# Side-chain requirements of a minibinder against a Curtobacterium transcriptional repressor

The target is a transcriptional repressor from Curtobacterium.

Target sequence: MATDGSVVHREQRRHTDCVLAALREVRRATVQELYRSLRGAGDPISLSTVYREVHRLVAVGRVREVVLPGEAVYLLPGDDLFVCDQCGRIEEVPLRRLAVIQDADFFAQAEALTVHGRCADCDR

Starting minibinder: QKNSSFGEEEEKKIIEEYQKQLKEDPKKTKKKIKKDLKELEEDMKEKPGVSSFSKLYEKLKKLLKNN

The predicted pose of the binder on its target:
């Protein structure tokens, strides 16, 4: 590493790996939940560092942000999602597989979808 | 609600957590806040225009000055 500023970047890579590993374990989390999970595992990471790393990972597409009522939660990239804007339920749904049955070109070019709405329980 | 400030609520929680930690161990916590400020300076240099990091930076500076 040619410049001494690279020490800070190496610490960021360690935090990146920890955040991604925590998300593999918990499936979905707020920043606070990630923070407590990492601290519980013995990582002396600050809440501010978790916040910054999560948002950096969202910006580069390695973490997915889902907006719920009153909070944001973070997940690893994966299948399509349905999100209830009333209760905050997140369900993995094969939306692109339904489209692929009728249009293979569409499915091949679509990124993972997030659909917001009201679930059946909230719509009654 | 219409709100572009999801980062604002997360920033508030960061400040609240540090306020709690300042009451428990002010010397250790000030050291952590100073480390965060240095890391934020590096982030803002690398990725200019991310306004939420600017706001967090100013809030942490203010918190440090008040204690």
């Amino acid at each position: 590493m040619a410049t001494d500023g690279s020490v800070v970047h190496r610490e960021q890579r360690r935090h990146t790996d920890c955040v991604l590993a925590a998300l593999r374990e918990v499936r979905r989390a707020t920043v606070q939940e990630l923070y407590r999970s990492l601290r519980g595992a013995g990582d002396p990471i600050s809440l501010s560092t978790v916040y910054r790393e999560v948002h950096r990972l969202v910006a580069v597409g390695r973490v997915r942000e889902v907006v719920l009522p009153g909070e944001a939660v973070y997940l690893l990239p994966g299948d399509d999602l349905f999100v209830c804007d009333q209760c905050g339920r997140i369900e993995e749904v094969p939306l692109r597989r339904l489209a692929v049955i009728q249009d293979a070109d569409f499915f091949a070019q679509a990124e993972a979808l997030t659909v917001h709405g009201r679930c059946a329980d909230c719509d009654r | 609600q219409k709100n572009s400030s999801f980062g604002e609520e997360e920033e508030k929680k960061i400040i609240e957590e540090y306020q709690k930690q300042l009451k428990e161990d002010p010397k250790k916590t000030k050291k952590k806040i100073k480390k965060d400020l240095k890391e934020l300076e590096e982030d803002m240099k690398e990725k200019p225009g991310v306004s939420s990091f600017s706001k967090l930076y100013e809030k942490l500076k203010k918190l440090l000055k008040n204690n």

All structures and binding outcomes described here come from computation rather than experiment.

## The second helix and its neighbors

The first mutant combines L40E and E42A in the binder's second helix, where L40 rests against target R52 and E42 against target V8. The pair is expected to weaken binding, so the starting sequence remains the working design. No reliable complex emerges. Both edits may sacrifice nonpolar contact, but their effects cannot be separated.

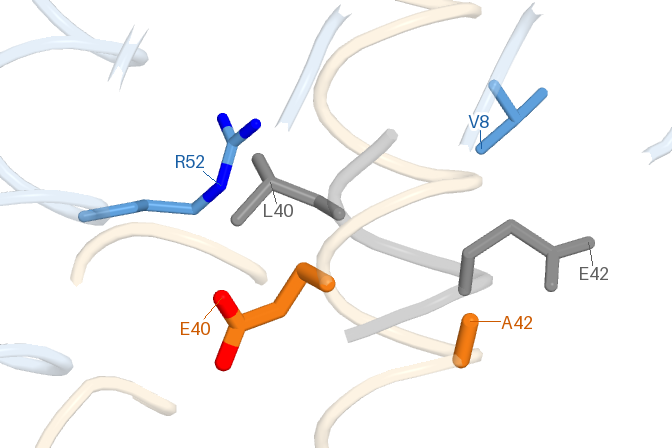
L40E and E42A near target V8 and R52, with old side chains gray, new ones orange and target residues blue. The close-ups each come from a single predicted structure, whose polar contacts are dashed; the discussion ignores those that don't recur across predictions.

The next mutant pairs E10D with K47Y. In the first helix, E10 contacts target V31 and Y51 and hydrogen-bonds to H55 and Y74, while the binder's loop residue K47 grazes target R56. Carrying both edits, the binder is predicted to bind far better and becomes the working design. The shorter D10 loses those hydrogen bonds, but Y47 lies across target R56, A59 and V60, and binder D43 gains a salt bridge to R56. The aromatic ring's coverage of this partly nonpolar patch plausibly contributes, although neither edit is tested alone here.

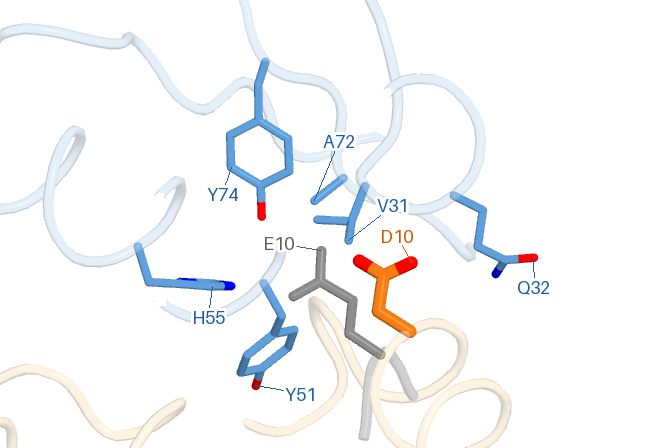
E10D beside target V31, Y51, H55 and Y74.

E9S alters a first-helix residue with no lasting target contact, and the accompanying L40Y replaces the leucine against target R52. The modeled complex suggests that they loosen binding, and neither is kept. Y40 retains the R52 contact and hydrogen-bonds to target S48, while binder S52 loses a backbone hydrogen bond to target Y51. The larger ring may disturb how the helices sit.

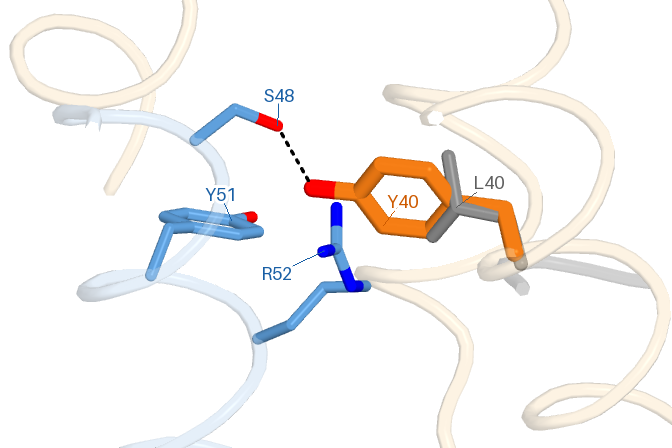
L40Y among target S48, Y51 and R52.

Another mutant combines G7A, E11A and E39R. Binder G7 skims target Y51, binder E11 hydrogen-bonds to it, and binder E39 forms a salt bridge with target R52. The combination is expected to improve binding, and all three edits enter the working design. Both alanines only brush Y51, R39 lies against R52 despite their like charges, and binder F6 gains contact with target G70. These contacts do not readily explain the gain, though alanine may stabilize the first helix.

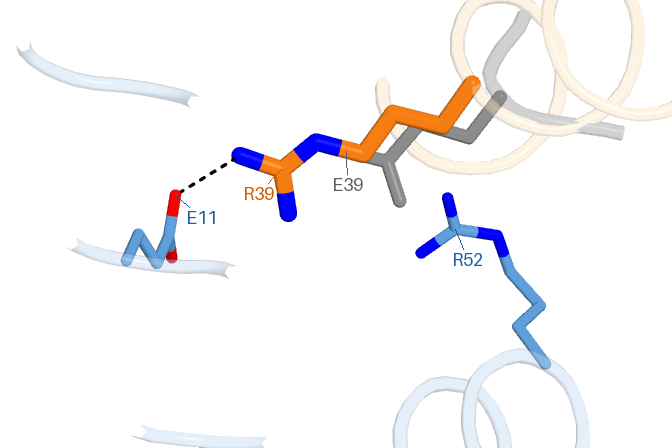
E39R with target E11 and R52.

F6K and D43L affect separate sites. Binder F6 lies on target V67, G70, E71 and A72, and D43, in the second helix, forms salt bridges with target R52 and R56. With these edits, the binder is predicted to bind far worse than the working design, and both are dropped. Its placement is uncertain, but putting a charge on a largely nonpolar patch and removing the arginines' acidic partner could each be costly.

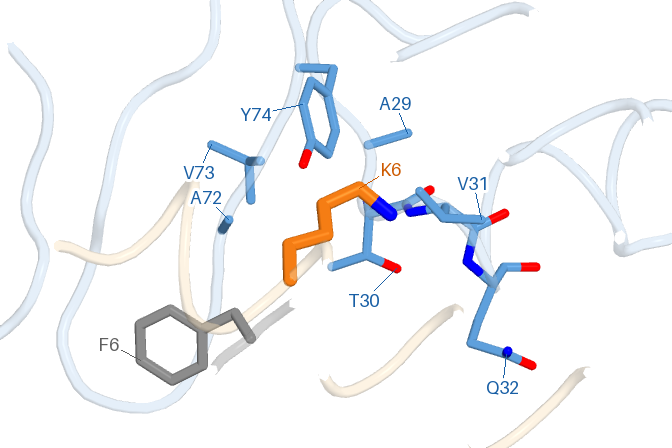
F6K overlaid on the earlier pose, near target V31, A72 and Y74.

L40Y now appears alone, again replacing the leucine beside target R52. The model indicates looser binding, so leucine stays. Y40 hydrogen-bonds to target S48 and touches Y51 and R52. The added contacts do not account for the loss, but a bulky, polar-tipped ring may be costly to bury here.

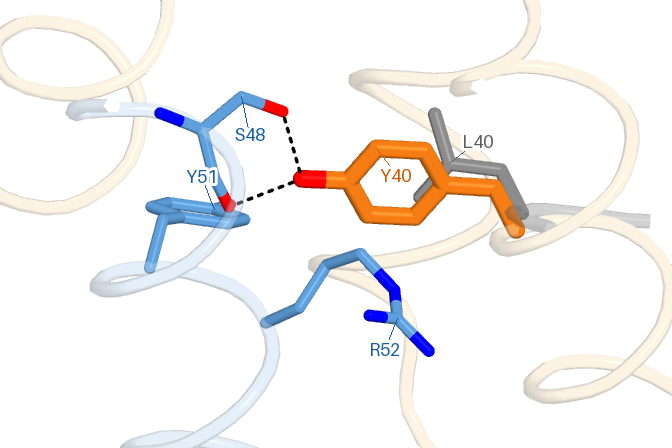
The single edit L40Y beside target S48, Y51 and R52.

## The target helix from Y51 to R56

A11I is paired with S52F. Binder A11 lightly touches target Y51, while S52, in the third helix, nestles against target Y51 and H55 and hydrogen-bonds to both. The pair is expected to weaken binding greatly and is set aside. The binder adopts another pose, with F52 on target L95 and V115 and I11 lacking a consistent partner. The original site may have too little room for the larger residues.

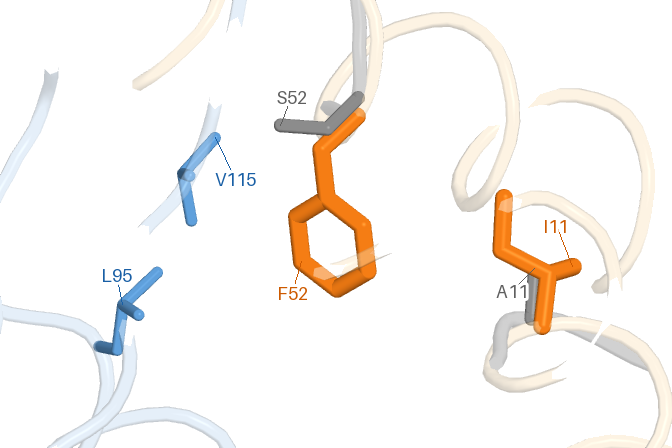
S52F and A11I with target L95 and V115, the old binder overlaid on the mutant's pose.

S52F alone replaces the same serine against target Y51 and H55. Carrying it, the binder is predicted to bind far worse, and serine is retained. The pose changes again, bringing F52 to target V115. This edit therefore suffices for a large loss, probably because phenylalanine is too bulky and lacks serine's hydroxyl.

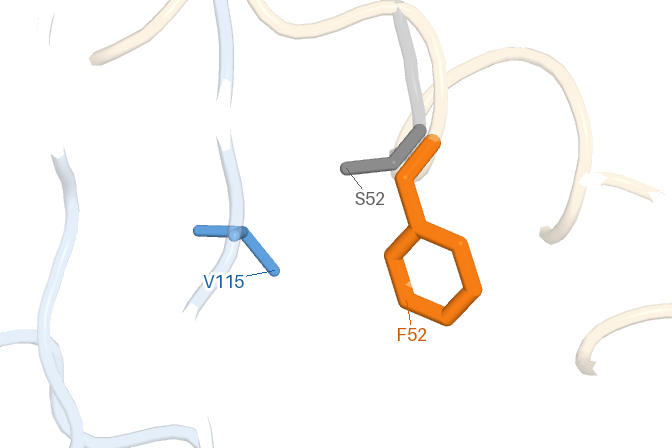
S52F near target V115, the old binder overlaid on the mutant's pose.

D43Y replaces the aspartate paired with target R52 and R56. The modeled complex suggests looser binding, and the edit is discarded. The binder relocates, with Y43 against target V93, L95 and L98 and hydrogen-bonded to the P94 backbone. A neutral ring presumably cannot anchor the arginines as a carboxylate does.

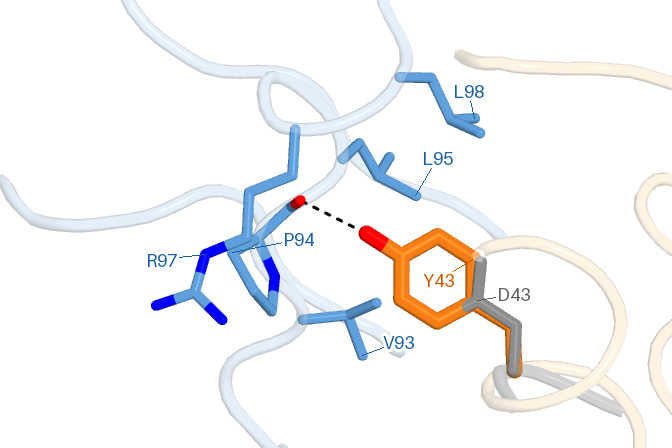
D43Y near target V93, P94, L95 and L98, the old binder overlaid on the mutant's pose.

D10E restores the starting glutamate where binder D10 touches target V31 and Y51. It is expected to improve binding and joins the working design. E10 regains its hydrogen bonds to target H55 and Y74, although binder D43 loses its salt bridge to R56. The extra methylene apparently supplies the necessary reach, which also suggests that K47Y drove the earlier gain in spite of E10D.

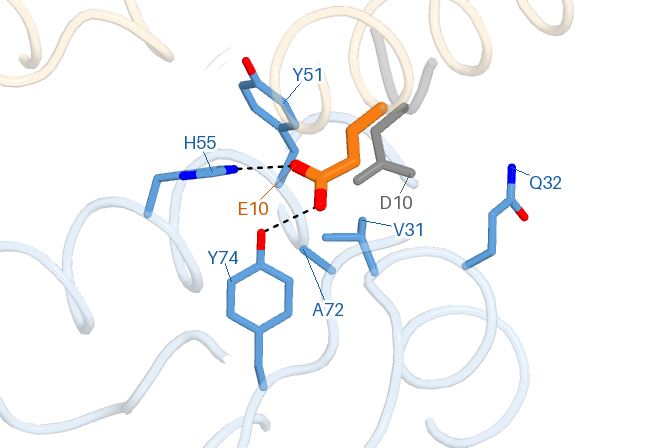
D10E beside target V31, Y51, H55 and Y74.

## The strand patch and the polar contacts

F6K, D43N and S52F together replace the ring on the target's V67 to A72 patch, the acid paired with its R52, and the serine against its Y51 and H55. So edited, the binder is predicted to bind far worse, and the working design stands. No dependable pose is found. S52F could explain the loss by itself, leaving the other edits unresolved.

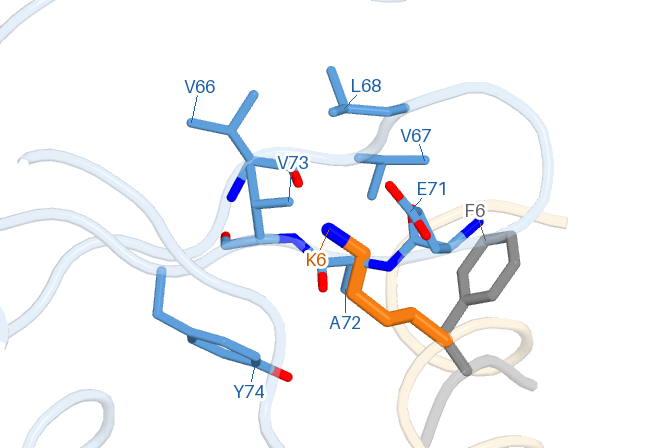
F6K overlaid on the earlier pose, near target V67, L68, E71 and A72.

A further mutant carries F6L, E24K and D43L. Binder F6 covers the strand patch, E24 in the first helix has no persistent target contact, and D43 pairs with target R52. Modeling points to much looser binding, and none is kept. The binder cannot be placed reliably, though loss of the salt bridge is a plausible cause.

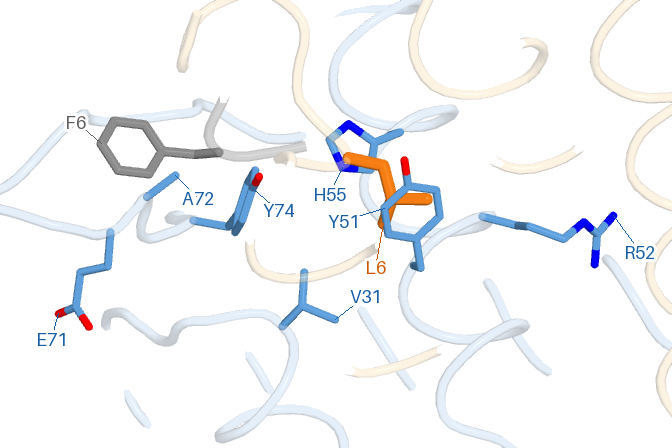
F6L overlaid on the earlier pose, near target V31, Y51, A72 and Y74.

N3G is combined with R39V. Binder N3 touches target V67, and R39 forms a salt bridge with target E11 while lying against R52. The edits are expected to leave binding about as it is and are not adopted. G3 grazes target E65 and V67, and V39 keeps the R52 contact. Relief from charge repulsion may offset the lost salt bridge.

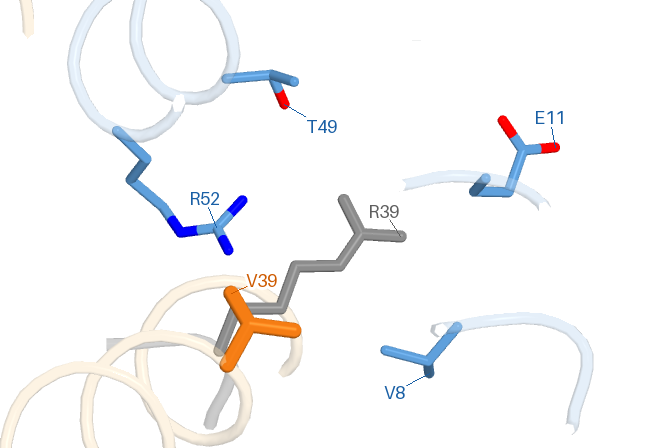
R39V among target V8, E11, T49 and R52.

D36Q replaces a second-helix aspartate that hydrogen-bonds to target S48. Carrying it, the binder is predicted to bind far worse, so aspartate stays. No credible complex is available to inspect. Glutamine is longer and neutral, and may lose both the geometry for S48 and the attraction to nearby target R52.

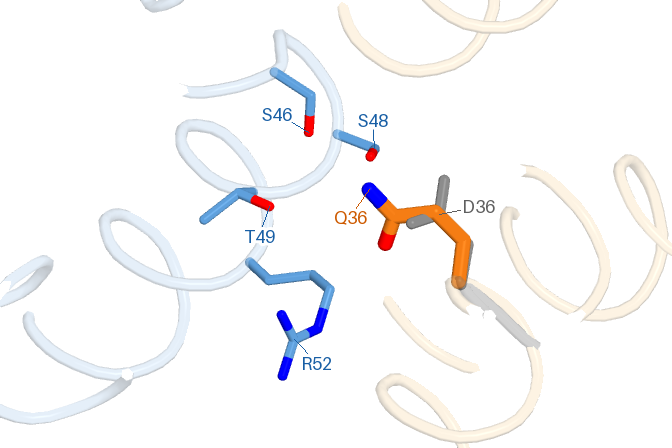
D36Q overlaid on the earlier pose, with target S46, S48, T49 and R52.

F6L and R39Q replace the ring on the strand patch and the arginine between target E11 and R52. The modeled complex suggests essentially unchanged binding, and the working design is retained. L6 touches the same residues as phenylalanine, Q39 hydrogen-bonds to R52, and binder E10 loses some contact with target Y74. Leucine seems adequate here, which casts suspicion on D43L in the earlier F6L mutant.

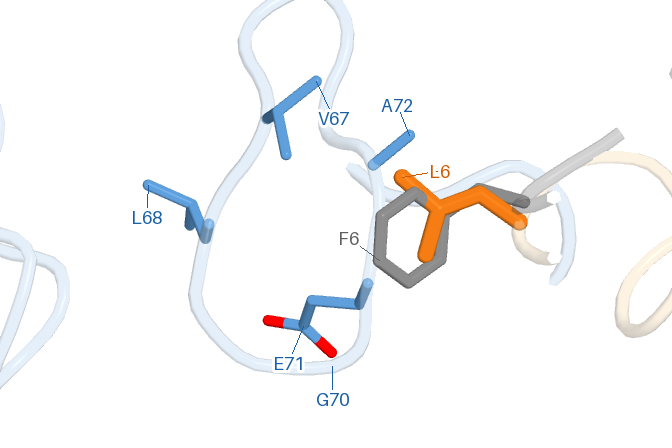
F6L beside target V67, G70, E71 and A72.

F6H, E17I and S52T alter the strand-patch ring, a first-helix glutamate hydrogen-bonded to target Y35, and the serine against target Y51 and H55. They are expected to weaken binding greatly and are not carried forward. Without a trustworthy pose, a more polar ring, a lost hydrogen bond and crowding by threonine's methyl group all remain possible causes.

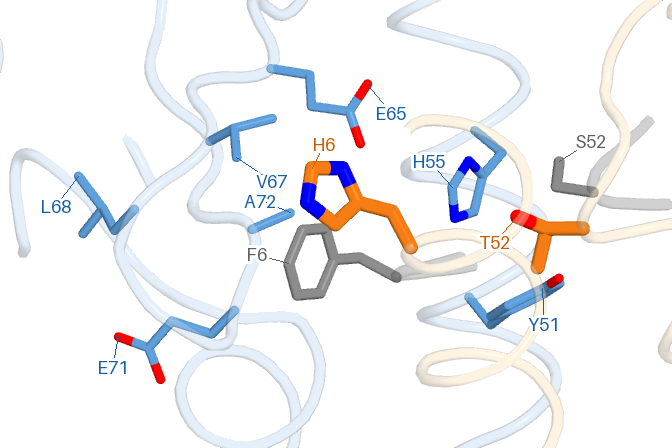
F6H and S52T overlaid on the earlier pose, near target Y51, H55, V67 and A72.

## The interface as a whole

The best design carries G7A, E11A, E39R and K47Y. It is predicted to bind far better than the start, with a confidently modeled interface.

Final sequence: QKNSSFAEEEAKKIIEEYQKQLKEDPKKTKKKIKKDLKRLEEDMKEYPGVSSFSKLYEKLKKLLKNN

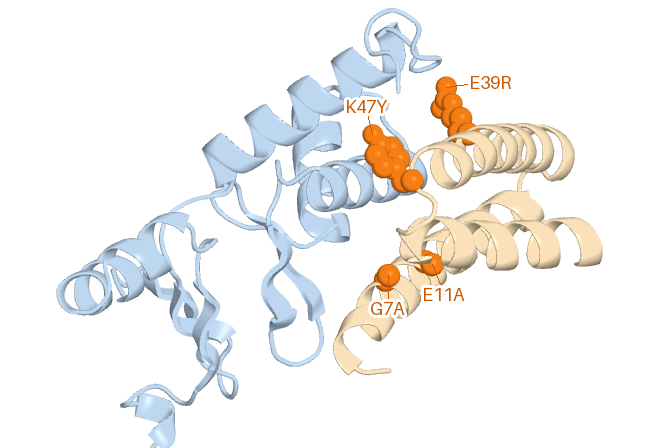
The final complex, with the target pale blue, the binder pale orange and side chains that differ from the start as orange spheres.

The predictions favor a binder centered on the target helix bearing Y51, R52, H55 and R56. Its polar anchors are a glutamate at binder position 10, long enough to reach target H55 and Y74, aspartates at 36 and 43 facing target S48 and R52, and a small serine at 52 against target Y51 and H55.

Around these, the models favor tyrosine at binder position 47 over target R56 and V60, leucine at 40 against R52, and phenylalanine or probably leucine at 6 on the strand patch. Position 39 appears tolerant, accepting arginine, valine or glutamine in the combinations examined. The clearest edits to avoid are S52F and D36Q, followed by tyrosine at 40 or 43, even where it offers new contacts.